# Minibinder variants against the alkylation response protein AidB-like acyl-CoA dehydrogenase from Flavobacteriaceae

Target sequence: MPNFADINSGCLKMPEDSRHFPATAMQLLHEQSLLQINLPKKFRVNAERIPIYETLSKIGKCNLSAGRIYEGHLNAIKLIKDHGSESQKEYFFQEARIGRLFSVWNTEMSSEALTAQVSYSKLKLNGAKTFCSGGLQIDHAIITAEVDEDKQMLILPLKEYPKLIEDWSLWNPMGMKNSVSCRIDFSGLEVSSDLKLGKLNVYQQQPWFSGGAMRFAAVQFGGAEALMLSAIDHLNAQNKSSDPYQQQRMGTMAILIESGKFWLQKAQKIDDNQKNYTSAEIVNFADMMRSAILNISEEILQLTERSIGVQGFMENHPMEQVYRDLKVYLKQPGPDLALKNVGAYTFDYYKK

Starting binder sequence: GWKYIDEYLERVKLRFKFLRKKFIENLKEIVERSKRKGRSLEEMRKLFEKEFKDFEEDSKKLAEYFKKELPEVVKKQEEYERRKQ

All structures and effects on binding described here are computational predictions, not measurements.

1. L47G has a predicted effect on binding of about zero, so the starting design remains the running best. Leu47, in the binder's second helix, rests against target Tyr120, whereas glycine holds no lasting contact. Binder Glu57 gains a salt bridge to target Lys122, so the lost packing may be either minor or offset.

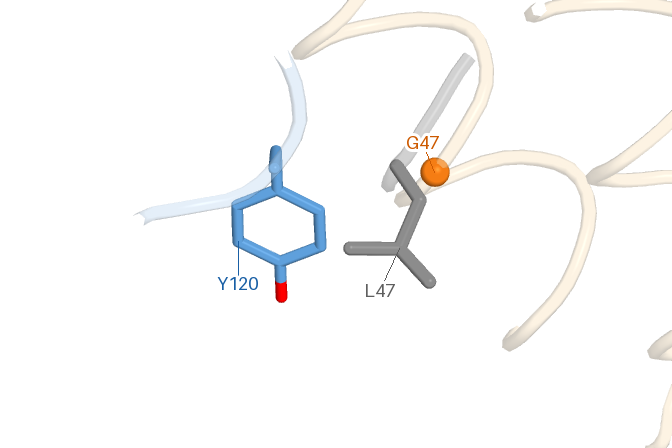
L47G beside target Tyr120, with the old side chain in gray, the new in orange and target residues in blue. Throughout, dashed lines are the polar contacts of just the one model drawn; the discussion ignores those that don't recur across predictions.

2. L14N appears to impair predicted binding severely and is dropped. Leu14, in the binder's first helix, lies against Glu90, Tyr91 and Gln94 on a target helix. The variant cannot be placed reliably on the target, which suggests that a small polar amide is a poor substitute for hydrophobic bulk here.

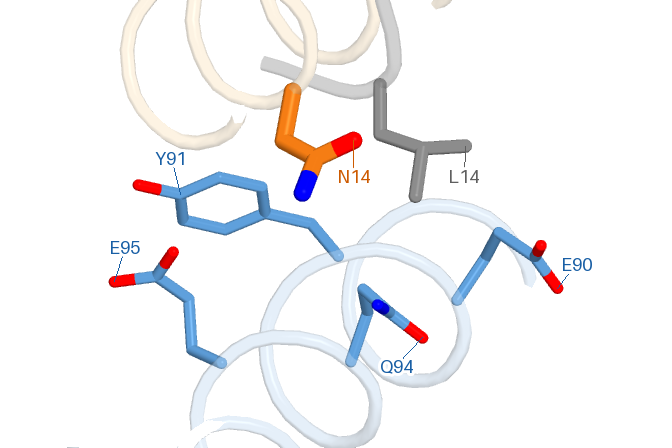
L14N with target Glu90, Tyr91, Gln94 and Glu95.

3. The Y65A variant's predicted affinity sinks far below the running best, and the change is discarded. Tyr65, in the binder's second helix, covers target Lys159 and Glu160. With alanine, no dependable bound arrangement emerges, probably because a methyl group cannot replace the ring's broad contact with those long side chains.

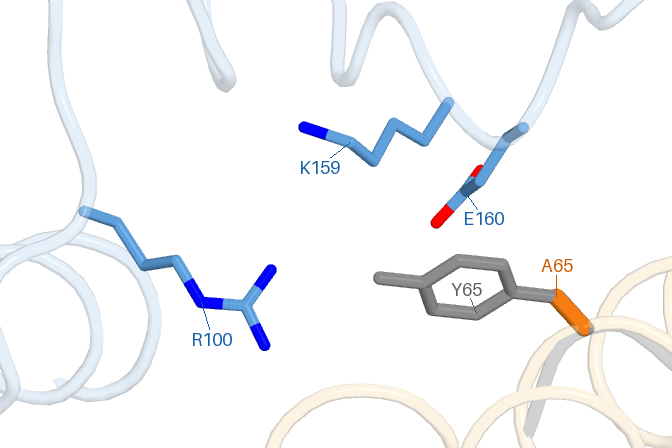
Y65A laid onto the earlier design's pose, with target Arg100, Lys159 and Glu160.

4. With L14M+D58E, modelled binding comes out weaker than for the running best, and neither change is kept. Binder Met14 still meets target Glu90 and Tyr91 but loses Gln94, while Glu58 in the second helix preserves the salt bridge to target Lys122. Nearby, binder Arg15 loses its bridge to target Asp194, and binder Lys22 leaves target Ser193. Binder Arg11 shifts its packing from target Glu95 to Arg100, and binder Lys21 picks up target Ser87 and Glu90. This rearrangement along the first helix may be the cost, but neither change can be blamed alone.

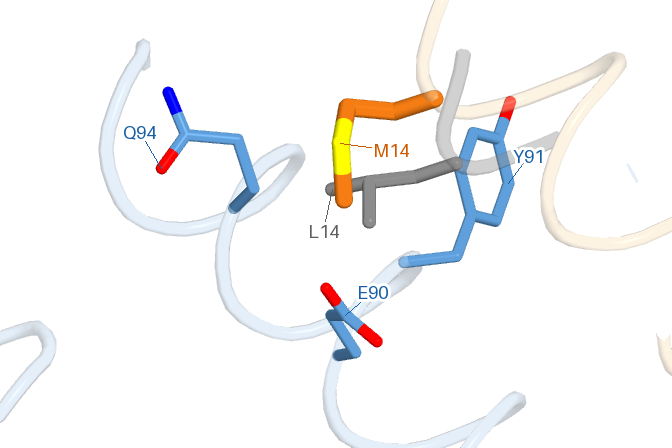
L14M with target Glu90, Tyr91 and Gln94.

5. K21D improves predicted affinity for the target, and this variant becomes the running best. Both lysine and aspartate at this site in the binder's first helix only graze target Ser87, so the contacts do not explain the gain.

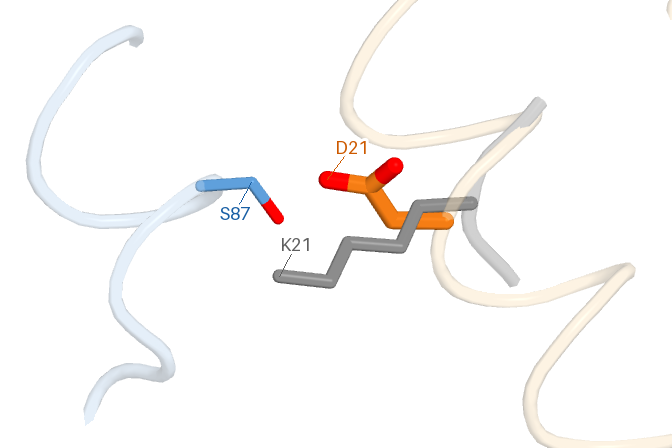
K21D with target Ser87.

6. For F18E+Y65K, the predicted direction of binding is steeply downward, and the pair is rejected. Phe18, in the binder's first helix, nestles among target Ser87, Gln88, Tyr91, Phe92, Asp194 and Leu195, while binder Tyr65 lies on target Lys159 and Glu160. The variant has no trustworthy placement. Burying glutamate in a partly hydrophobic site beside an aspartate is plausibly costly, as is losing the ring at position 65, but the trial does not separate these effects.

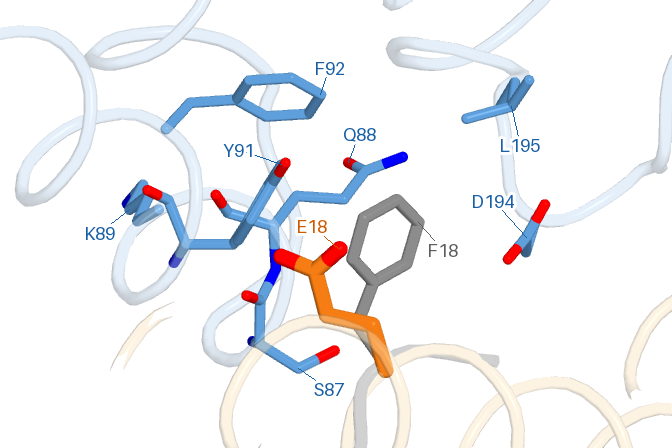
F18E laid onto the earlier design's pose, with target residues including Tyr91, Phe92, Asp194 and Leu195.

7. R15P appears to weaken computed binding greatly and is not kept. Arg15, in the binder's first helix, leans on target Tyr91 and forms salt bridges with target Glu160 and Asp194. The proline variant yields no convincing complex. Proline removes the positive charge and can kink a helix, and either could account for the loss.

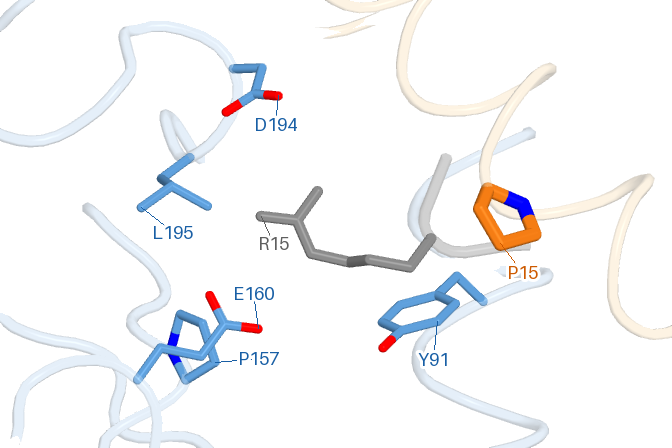
R15P with target Tyr91, Pro157, Glu160, Asp194 and Leu195.

8. The E10L variant's expected affinity stays about level with the running best, so the change is not adopted. Glu10, in the binder's first helix, has no stable partner on the target, whereas leucine reaches target Gln94. Extra hydrophobic contact with this polar side chain seems to add little.

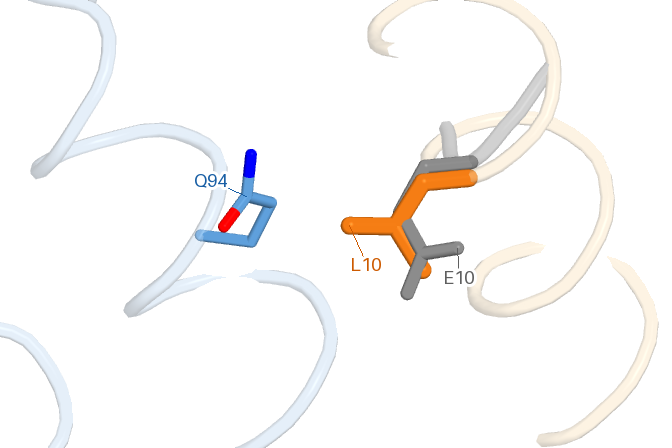
E10L with target Gln94.

9. With K50P+E57Q, predicted binding comes out about equal to the running best, which stays in place. Both sites lie in the binder's second helix. Pro50 touches target Tyr120 as lysine did, although binder Leu47 loses its contact with that ring. In the running best, binder Glu57 bridges to target Lys122 but sits near the like charge of target Glu190, while Gln57 only brushes them. Losing an attraction and a repulsion together may roughly cancel, and proline seems tolerated here, at least in this pairing.

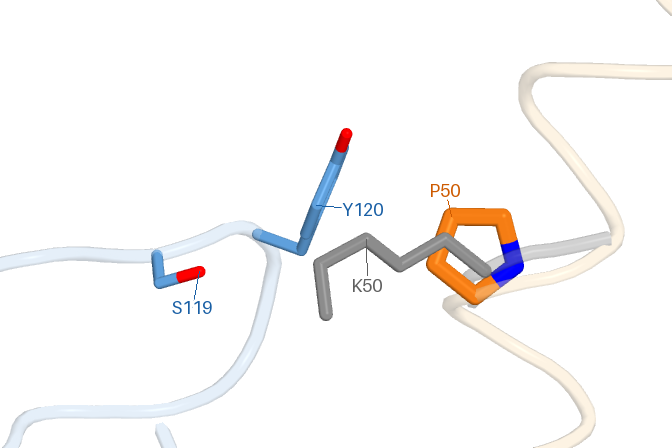
K50P with target Ser119 and Tyr120.

10. D54W weakens predicted affinity for the target and is set aside. Asp54, in the binder's second helix, hydrogen-bonds to target Ser121 and lies against Lys122. Tryptophan touches both but lacks the hydrogen bond. Also lost are the hydrogen bonds from binder Asn26 to target Ser193 and from binder Asp58 to target Ser192, along with binder Lys50's contact with target Tyr120. The bulky ring probably disturbs a polar patch better served by a small hydrogen-bond acceptor.

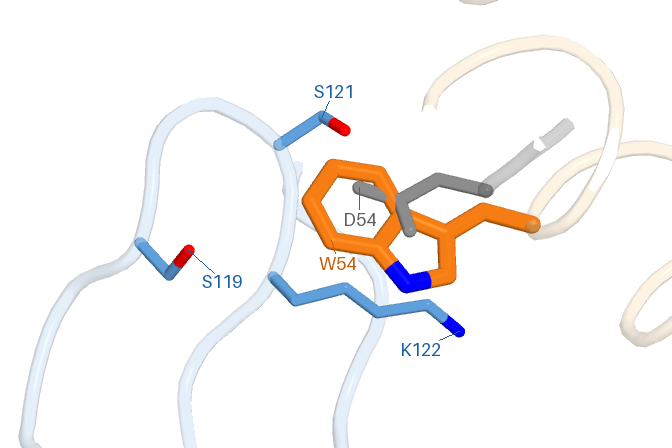
D54W with target Ser119, Ser121 and Lys122.

11. For L14W, computed binding moves in no clear direction, and the binder keeps Leu14. Tryptophan holds on to target Glu90 and Tyr91 and exchanges Gln94 for Ser87. Binder Arg11 gains contact with target Tyr91 and Gln94, and binder Lys17 with target Ser87. Taken with L14N, this suggests that the site needs a hydrophobic side chain and has room for a large one, without rewarding the extra size.

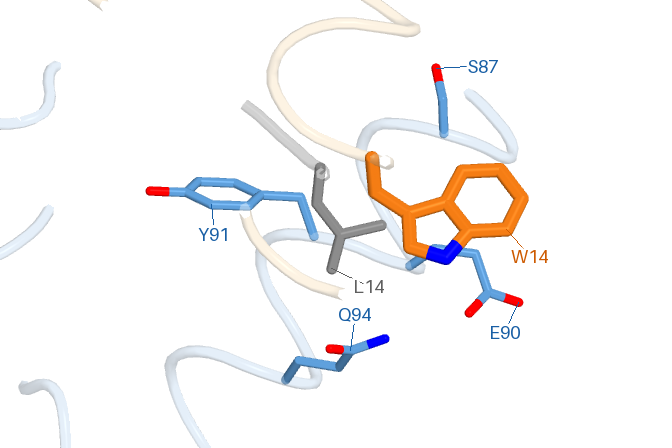
L14W with target Ser87, Glu90, Tyr91 and Gln94.

12. N26M appears to reduce modelled binding sharply and is dropped. Asn26, in the binder's first helix, makes a hydrogen bond to target Ser193, whereas methionine only skims that serine and target Tyr120. The likely problem is that a well-placed polar interaction disappears with no real packing in return.

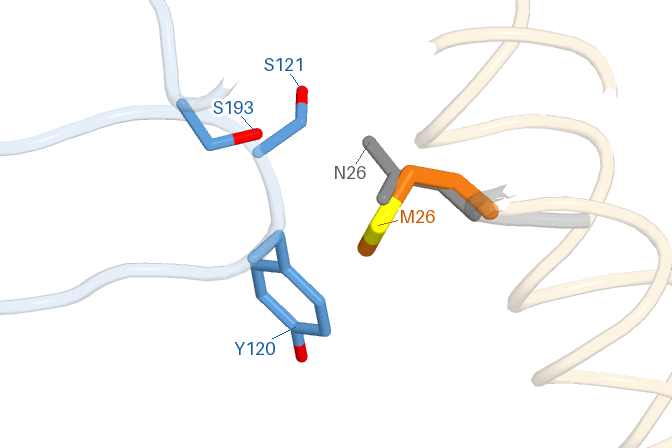
N26M with target Tyr120, Ser121 and Ser193.

13. The R15S+K22A variant's predicted affinity falls far below the running best, and neither change is retained. In the binder's first helix, Arg15 contacts target Tyr91 and pairs with Glu160 and Asp194, while binder Lys22 lies along target Ser193 and Asp194. With both shortened, the binder finds no reliable position. This acidic region probably favors long, positive side chains, though each change's share of the loss is unknown.

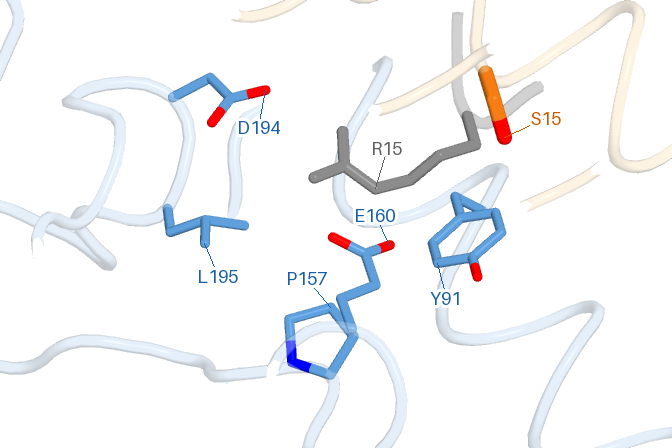
R15S laid onto the earlier design's pose, with target Tyr91, Pro157, Glu160, Asp194 and Leu195.

14. With R33D+Y65F, predicted binding comes out stronger than for the running best, and both changes are carried forward alongside K21D. Arg33, in the binder's first helix, has no persistent target contact, but Asp33 rests against target Tyr120 and hydrogen-bonds to it. Binder Asn26 and Glu29 also settle against this tyrosine, with Asn26 bonding to its backbone. Meanwhile, binder Leu47 and Lys50 release it, and binder Asp58 loses its hydrogen bond to target Ser192. Binder Phe65 keeps the packing against target Lys159 and Glu160, so the hydroxyl seems dispensable. The first helix's new hold on target Tyr120 is a plausible source of the gain, but neither change is tested alone.

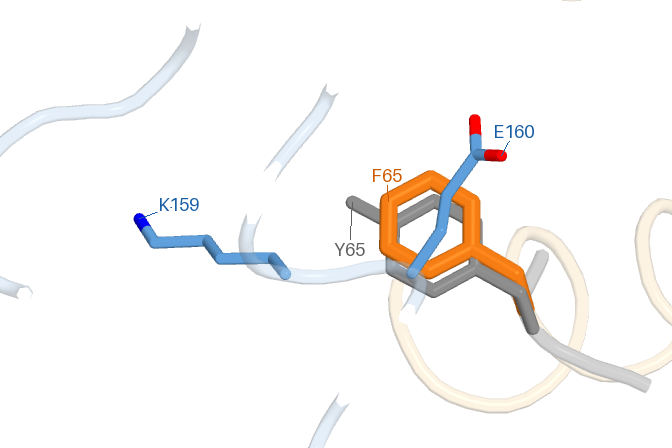
Y65F with target Lys159 and Glu160.

15. F18M improves computed affinity for the target and joins the running best. Binder Met18 keeps phenylalanine's contacts with target Ser87, Gln88, Tyr91, Phe92 and Asp194, but not Leu195. The backbone of binder Leu19 gains a hydrogen bond to target Asp194. A flexible hydrophobic side chain may fill this site while letting the first helix seat more favorably.

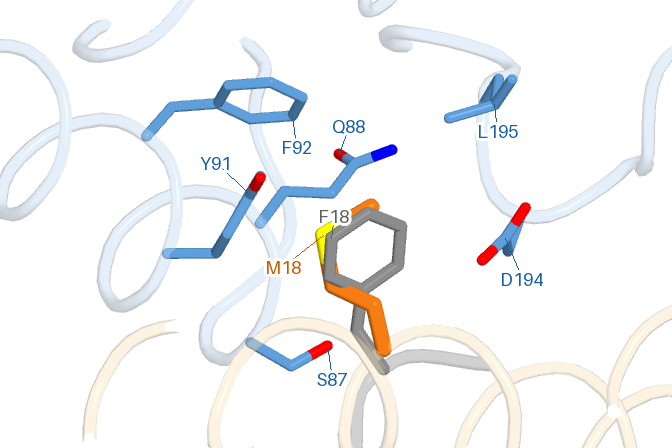
F18M with target Ser87, Gln88, Tyr91, Phe92, Asp194 and Leu195.

The best design overall carries F18M+K21D+R33D+Y65F. It is predicted to bind far better than the starting design, and its interface is modelled with confidence.

Final binder sequence: GWKYIDEYLERVKLRFKMLRDKFIENLKEIVEDSKRKGRSLEEMRKLFEKEFKDFEEDSKKLAEFFKKELPEVVKKQEEYERRKQ

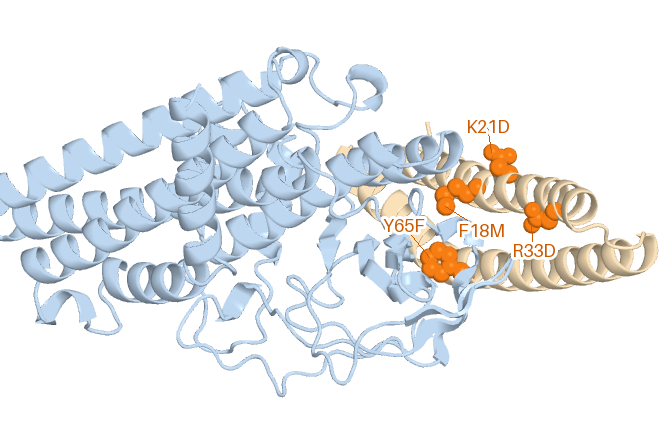
The whole final complex, with the target in pale blue, the binder in pale orange and side chains that differ from the start as orange spheres.

The predictions favor a binder whose first helix lays hydrophobic side chains against the target helix around Tyr91. Methionine is preferred to phenylalanine at binder position 18, and leucine or tryptophan serves at 14. Beside these, the favored designs keep binder Arg15 paired with target Glu160 and Asp194, and binder Lys22 against target Ser193 and Asp194. Binder position 65 appears to need an aromatic ring over target Lys159 and Glu160.

Around target Tyr120, Ser121 and Ser193, the predictions favor short hydrogen-bonding side chains: binder Asn26, Asp54 and possibly Asp33, which is tested only together with Phe65. Aspartate is also preferred to lysine at binder position 21, for no evident structural reason. The changes tried at binder positions 10, 47, 50 and 57 make little difference.

The predictions argue against a small polar residue at binder position 14, proline at 15, alanine at 65, and larger hydrophobic replacements at 26 or 54. They also disfavor F18E+Y65K, R15S+K22A and, less strongly, L14M+D58E, each judged only as a pair.